Researcher: A loop leucine, with an aspartate right beside it, marks our site on the YokE-like PH domain-containing protein from a Bacilli bacterium.

The target sequence is: MLVIIREELLKRVIKKNHLDPNSIMYKGVAFYQDHNITFLYVITPEELVLSDGKKINKKINLDLISEISIKQIDDLTYEVFICDKQKQIQERFILLDFEEFDKFFEGFKKSDFE

The starting nanobody is: QVQLQESGGGLVQAGGSLRLSCAASGSTDGILAVGWYRQAPGKEREFVATILYNGRLKYADSVKGRFTISRDNAKNTVYLQMNSLKPEDTAVYYCAVLSAGRGGGGGMYRYWGQGTQVTVSS

Predicted starting complex, target first:
Amino acid sequence: MLVIIREELLKRVIKKNHLDPNSIMYKGVAFYQDHNITFLYVITPEELVLSDGKKINKKINLDLISEISIKQIDDLTYEVFICDKQKQIQERFILLDFEEFDKFFEGFKKSDFE
Amino acid sequence: QVQLQESGGGLVQAGGSLRLSCAASGSTDGILAVGWYRQAPGKEREFVATILYNGRLKYADSVKGRFTISRDNAKNTVYLQMNSLKPEDTAVYYCAVLSAGRGGGGGMYRYWGQGTQVTVSS
Repeated sequence: MLVIIREELLKRVIKKNHLDPNSIMYKGVAFYQDHNITFLYVITPEELVLSDGKKINKKINLDLISEISIKQIDDLTYEVFICDKQKQIQERFILLDFEEFDKFFEGFKKSDFE
Repeated sequence: QVQLQESGGGLVQAGGSLRLSCAASGSTDGILAVGWYRQAPGKEREFVATILYNGRLKYADSVKGRFTISRDNAKNTVYLQMNSLKPEDTAVYYCAVLSAGRGGGGGMYRYWGQGTQVTVSS
């Protein structure tokens, strides 16, 4: 019944984005609500990668992130905002398991989006 | 295109137990979360429990320690074991699924079952 991250989707994301599989620290499912599109987030020591291995292939250098803002949408979903050092929103997407995502960003400046 | 069938509701005395079942059929290969919600008369539907795609379990504070959500992937079925039931647990219980469809890159959709009545008497 429940779908774990499909092996073929992860392989496609790794290949398209030239990732070293051994460098992946975290991965999970995310989506853009505006276009109702699902994809993977992948965290390496250097980058946050947002990709479905097809139409969506974005990389954000972790050194450029200064703040992560969070808004709980409902009991299951959280909207995440990734901000750069100029306080500009670089990415916005929705997660189901924010607590796993948050573990990697524990050292970053964080704020509740109110 | 996911169809959900709940079962296991009924009348039980306070302190008793019930086990609800939710069987899923149709396009079940994109399911990201399966859970339970409930709605008491005159109240809004509220979250009870869910299983996420990564195996994490979530519970409403009002049911923690008393309710347990579990799954049987071979049967495409999710269960809610409800112990130490209280009159305030009386509600229609709904199974709900959040689905990504088509294995990623597709949209996200929520599907609901028809509901099963749970009544807890004093």

Modeller: Every structure and outcome here is computed, not measured. Numbering is sequential along each chain. Each round mutates the best nanobody so far, the reference, and only mutations from rounds that improve on it carry forward.

Researcher: What happens with L to F at position 52 and G to T at position 105?

Modeller: Predicted affinity is lower. In CDR2, L52 rests against target D97, while the bulkier F52 also reaches L76 and L96. In CDR3, T105 meets target L9 but loses glycine's backbone hydrogen bond with T38. More contact need not mean a better fit.

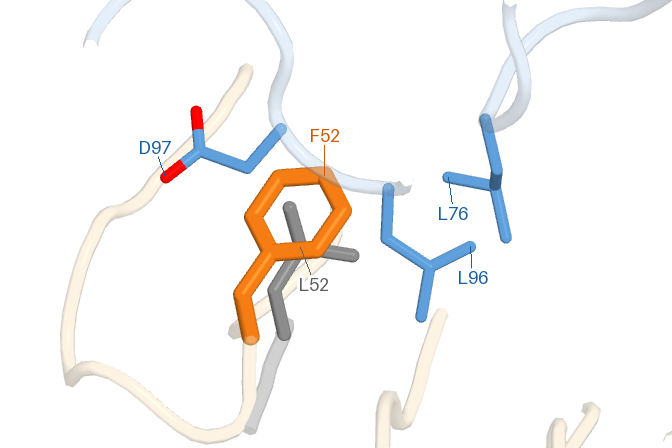
L to F at position 52, with the old side chain gray, the new orange, and target L76, L96 and D97 blue. In every panel, a dashed line is a polar contact in that particular model; the discussion ignores those that don't recur across predictions.

Researcher: And D to H at position 29 with G to L at position 30, in CDR1?

Modeller: They lower predicted affinity. H29 keeps a backbone hydrogen bond to target R6 but loses aspartate's salt bridge with it. L30 only grazes the target, probably offering little compensation.

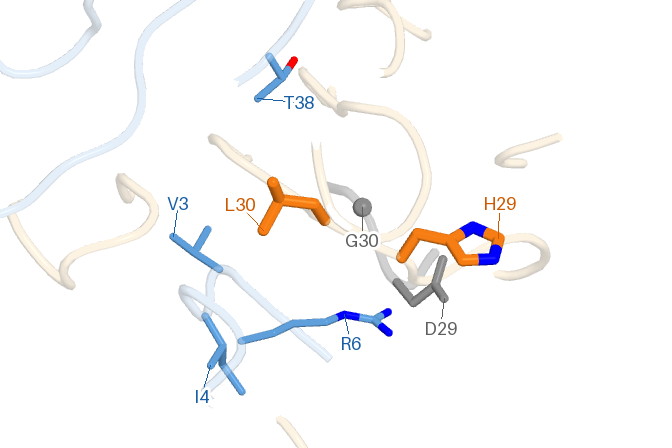
D to H at position 29 and G to L at position 30, near target I4, R6 and T38.

Researcher: What about N to D at position 54 and K to R at position 58, in CDR2?

Modeller: Predicted affinity is much lower, and the nanobody's placement is uncertain. Originally, N54 hydrogen-bonds to target D97 and E100, and K58 to target Y78. Aspartate might repel those acids, but neither mutation is isolated.

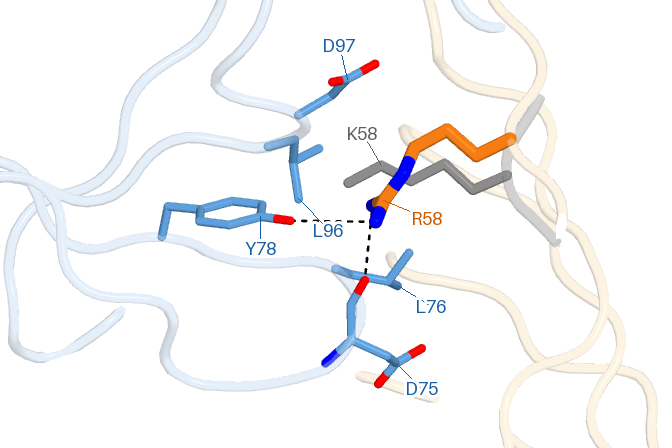
K to R at position 58, near target D75, Y78 and D97.

Researcher: And Y to N at position 53, also in CDR2?

Modeller: Predicted affinity drops sharply, with no reliable pose. Y53 lies against target I5, G28, V29 and L96 and hydrogen-bonds to V29's backbone. Small, polar asparagine presumably cannot fill that hydrophobic patch.

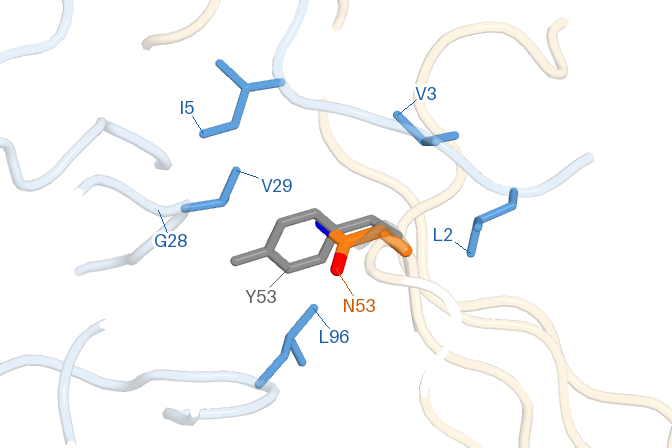
Y to N at position 53, near target I5, G28, V29 and L96.

Researcher: Take Y to I at position 53 with G to L at position 105.

Modeller: Predicted affinity is lower. The mutations remove the tyrosine ring and a glycine whose backbone bonds to target T38, but the new pose is too uncertain to interpret.

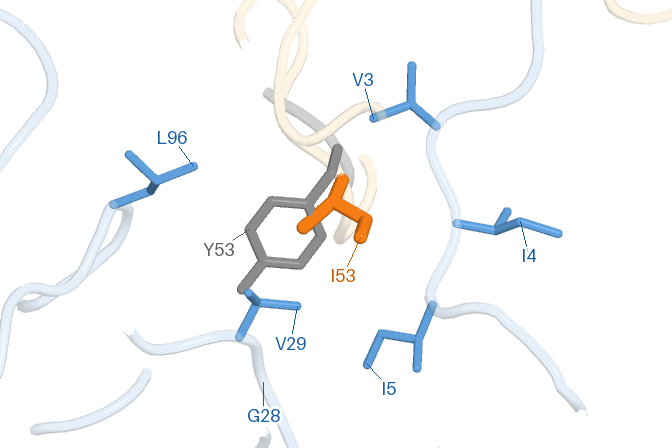
Y to I at position 53, near target I5, V29 and L96.

Researcher: How about L to D at position 52 with Y to N at position 53?

Modeller: Much lower predicted affinity results, without a dependable pose. Binder D52 could repel target D97, which leucine touches, although N53 alone already causes a large loss.

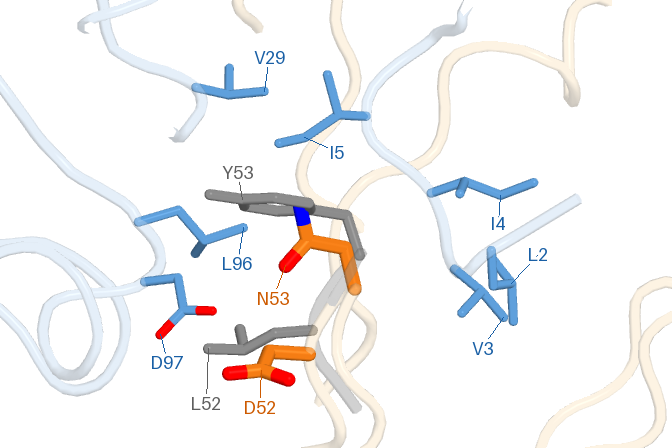
L to D at position 52 and Y to N at position 53, near target V29, L96 and D97.

Researcher: And G to T at position 105 alone?

Modeller: Predicted affinity is higher, making this the reference. T105 touches target L9 while keeping the backbone bond with T38, so threonine seems to add packing without disturbing the loop. This points to F52 as the first round's likely liability.

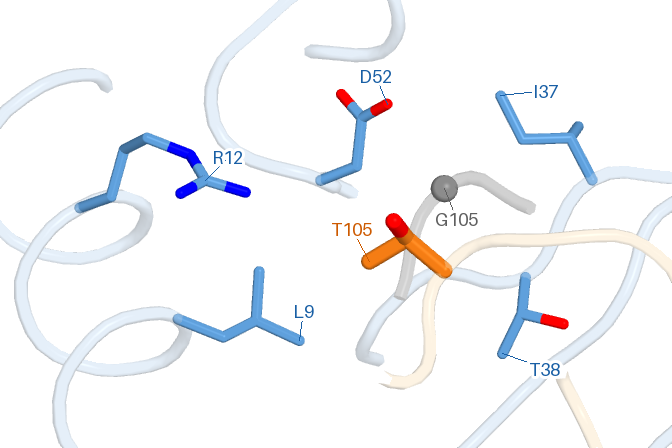
G to T at position 105, near target L9, T38 and D52.

Researcher: What does D to F at position 29 do?

Modeller: It lowers predicted affinity. Phenylalanine leans on target R6 but cannot form the salt bridge. Binder T105 also loses its contacts with target L9 and T38, so the cost may extend beyond CDR1.

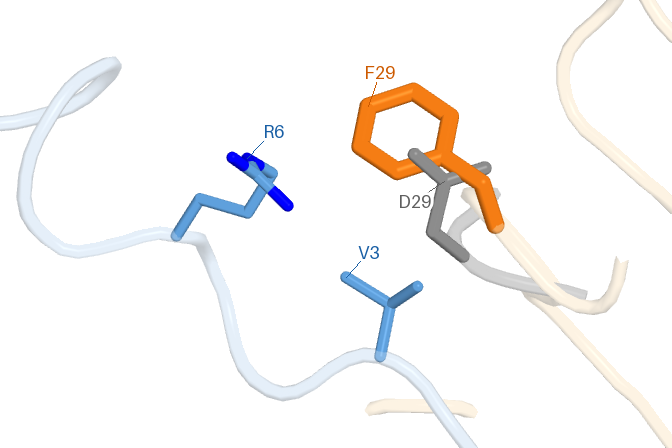
D to F at position 29, near target V3 and R6.

Researcher: And G to Y at position 30 with L to S at position 52?

Modeller: Predicted affinity comes out lower. Y30 gains packing and a hydrogen bond with target R6, but binder D29 loses its salt bridge there. The smaller S52 gives up contact with target D97. Either mutation could be responsible.

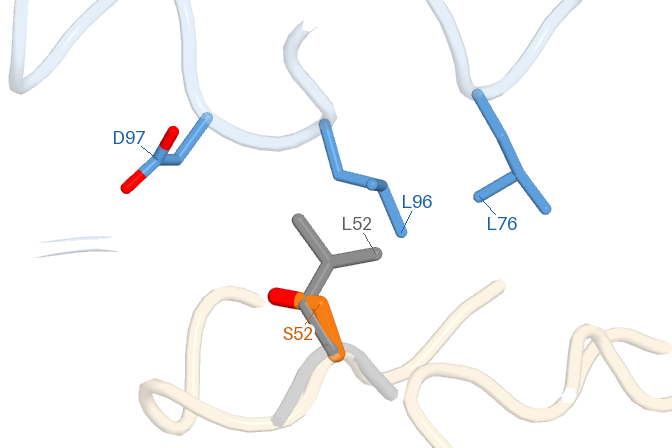
L to S at position 52, near target L76, L96 and D97.

Researcher: Consider L to I at position 98 and G to P at position 107, in CDR3.

Modeller: Predicted affinity is higher, and both join the reference. I98 has less contact with target L96 than leucine does, while P107 settles against target N36, which glycine only brushes. Proline may steady the loop, but the credit belongs to the pair.

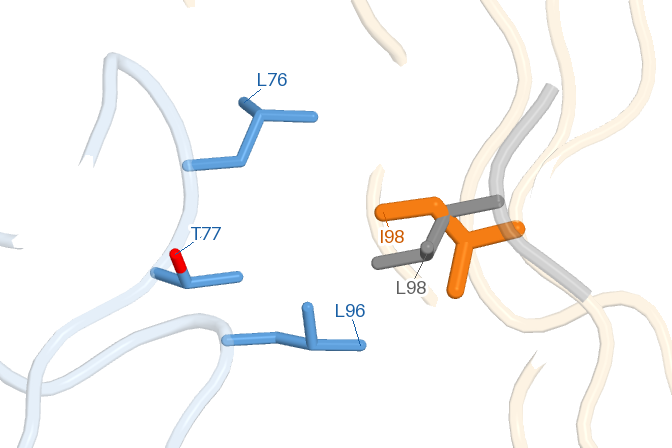
L to I at position 98, near target L76, T77 and L96.

Researcher: What about Y to S at position 53 and R to S at position 56?

Modeller: Predicted affinity is far lower. S53 contacts target V3, I4 and I5, abandoning V29 and L96. Nearby in CDR2, S56 loses arginine's salt bridges with target D97 and E100. Serine supplies neither bulk nor charge.

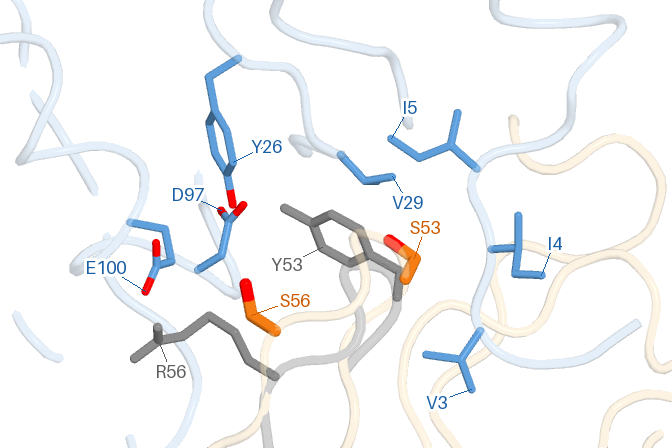
Y to S at position 53 and R to S at position 56, near target I5, V29, D97 and E100.

Researcher: And N to H at position 54 with P to N at position 107?

Modeller: That pair lowers predicted affinity. H54 trades a hydrogen bond with target D97 for contacts with V3 and I5. N107 replaces packing against target N36 with a bond to H35's backbone, possibly loosening CDR3.

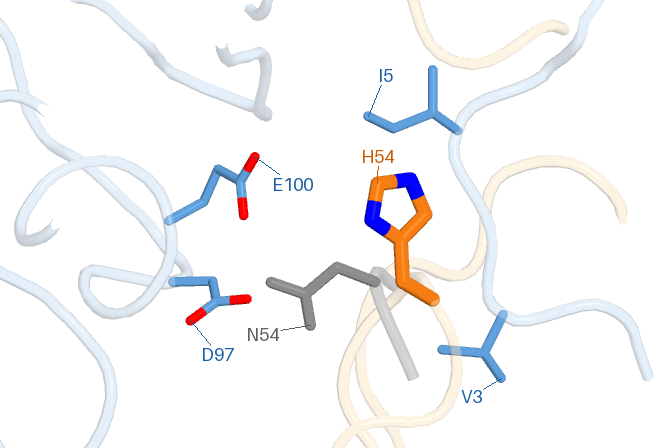
N to H at position 54, near target V3, I5 and D97.

Researcher: How do R to Y at position 56 and A to V at position 100 fare?

Modeller: Predicted affinity falls steeply. Y56 touches target E100, but the salt bridges with D97 and E100 disappear. In CDR3, V100 contacts target T38 as alanine does. Lost charge is a plausible cause, though not isolated.

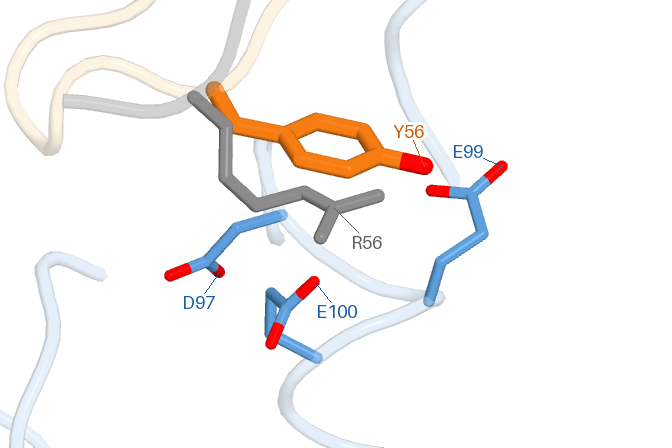
R to Y at position 56, near target D97, E99 and E100.

Researcher: And A to V at position 33 with Y to M at position 53?

Modeller: Predicted affinity is much lower, and no trustworthy pose emerges. A33, in CDR1, has no steady target contact. Methionine is hydrophobic but lacks tyrosine's ring and hydroxyl, which may matter beside target V29.

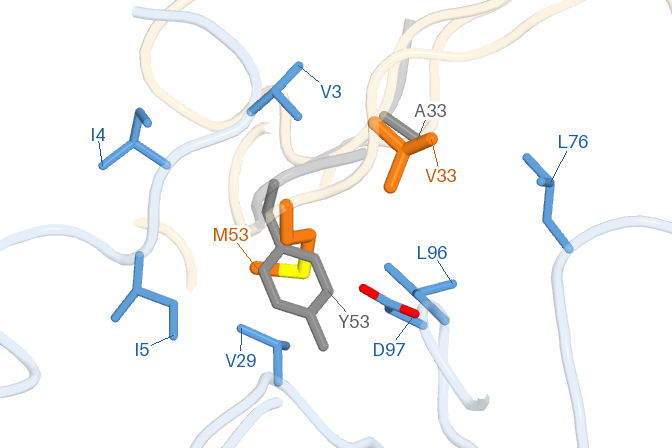
A to V at position 33 and Y to M at position 53, near target I5, V29 and L96.

Researcher: Take Y to H at position 53 with G to S at position 106.

Modeller: They give far lower predicted affinity and an unresolved pose. Histidine is smaller and more polar than tyrosine, while serine might disturb the backbone bonds that G106, in CDR3, makes with target T38.

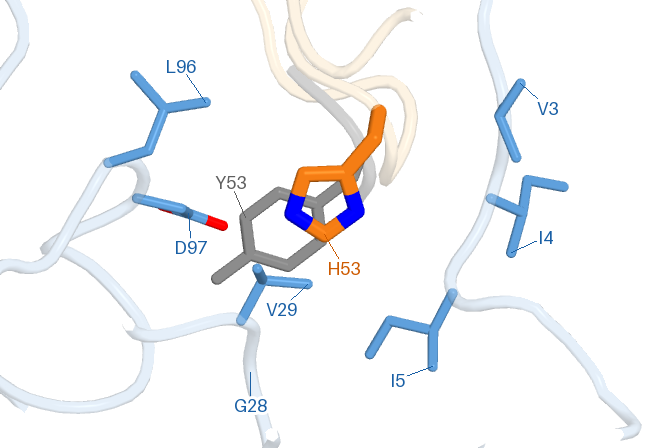
Y to H at position 53, near target G28, V29 and L96.

Researcher: What about S to D at position 99 and Y to E at position 109, in CDR3?

Modeller: Predicted affinity is higher, so both enter the reference. Binder position 99 has no steady target contact before or after, and E109 loses tyrosine's faint touch on target N36. Binder I98 gains packing against target L96, but the contacts offer no clear explanation.

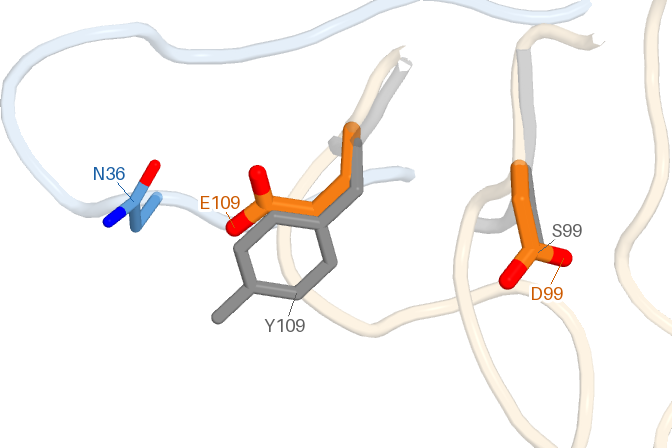
S to D at position 99 and Y to E at position 109, with target N36.

Researcher: And L to I at position 32 with G to P at position 104?

Modeller: Predicted affinity is much lower. In CDR1, I32 retains contact with target V29 and L96. P104, like glycine, only skims the target, but neighbouring T105 loses target L9 and T38. Proline may distort CDR3 here.

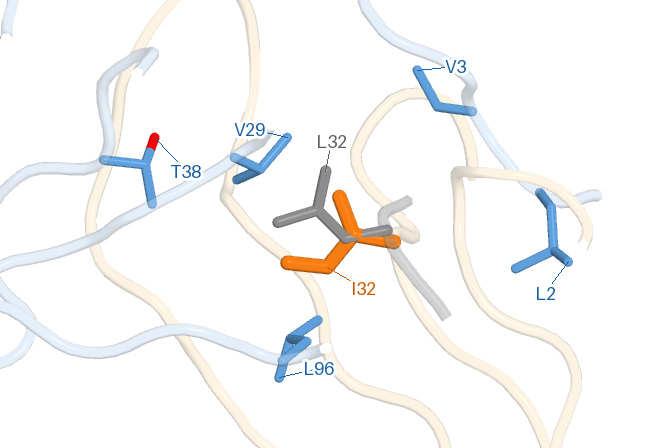
L to I at position 32, near target V29 and L96.

Researcher: What does Y to I at position 53 do alone?

Modeller: It lowers predicted affinity. Isoleucine keeps target V3, I4, I5 and V29 and adds D97, but loses G28, L96 and the hydrogen bond to V29's backbone. Hydrophobic packing apparently replaces only part of tyrosine's role.

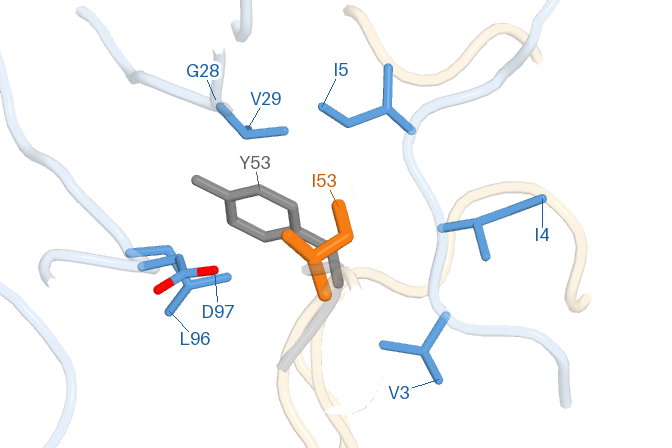
Y to I at position 53, near target G28, V29, L96 and D97.

Researcher: And D to N at position 29 with I to L at position 31?

Modeller: Predicted affinity is lower. N29 exchanges packing against target R6 for a backbone hydrogen bond, and L31 stays marginal, like isoleucine. Losing the negative charge may matter, as may binder T105's lost bond with target T38.

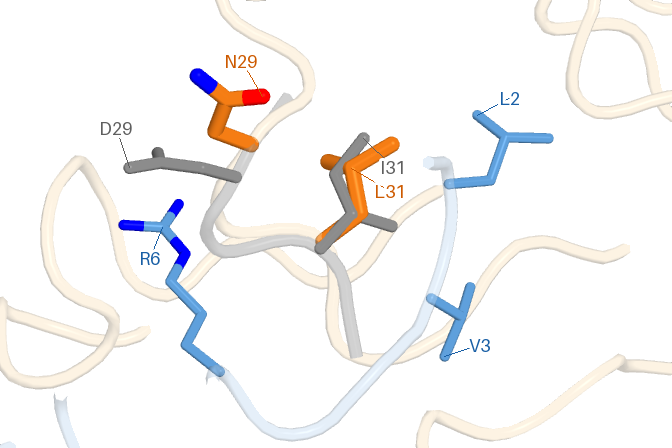
D to N at position 29 and I to L at position 31, near target L2, V3 and R6.

Researcher: Which design is best overall?

Modeller: The one carrying I98, D99, T105, P107 and E109, all in CDR3. Its predicted affinity is far higher than the starting nanobody's, with a confidently modelled interface.

Its sequence is: QVQLQESGGGLVQAGGSLRLSCAASGSTDGILAVGWYRQAPGKEREFVATILYNGRLKYADSVKGRFTISRDNAKNTVYLQMNSLKPEDTAVYYCAVIDAGRGGTGPMERYWGQGTQVTVSS

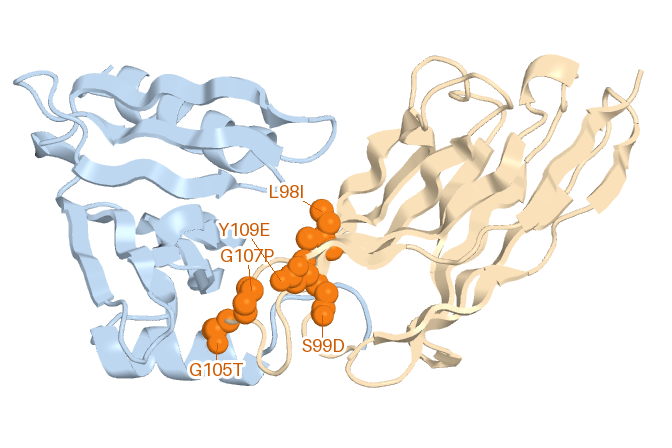
The final complex, with the target pale blue, the binder pale orange and the mutated side chains as orange spheres.

Researcher: What does this target want from a binder?

Modeller: The predictions favor tyrosine at binder position 53, covering the hydrophobic patch around target V29 and L96 and bonding to V29's backbone. Around it, they favor leucines at 32 and 52, with neutral N54 and positive R56 facing the target's acidic stretch from D97 to E100. Aspartate at 29 suits target R6.

In CDR3, they favor T105 against target L9, with the backbones of T105 and G106 bonded to target T38. I98 with P107, and D99 with E109, are supported only as pairs.

They argue against replacing Y53 or removing D29's charge. Less certainly, since these mutations have partners, they disfavor acids at 52 or 54, phenylalanine at 52, a neutral residue at 56 and proline at 104.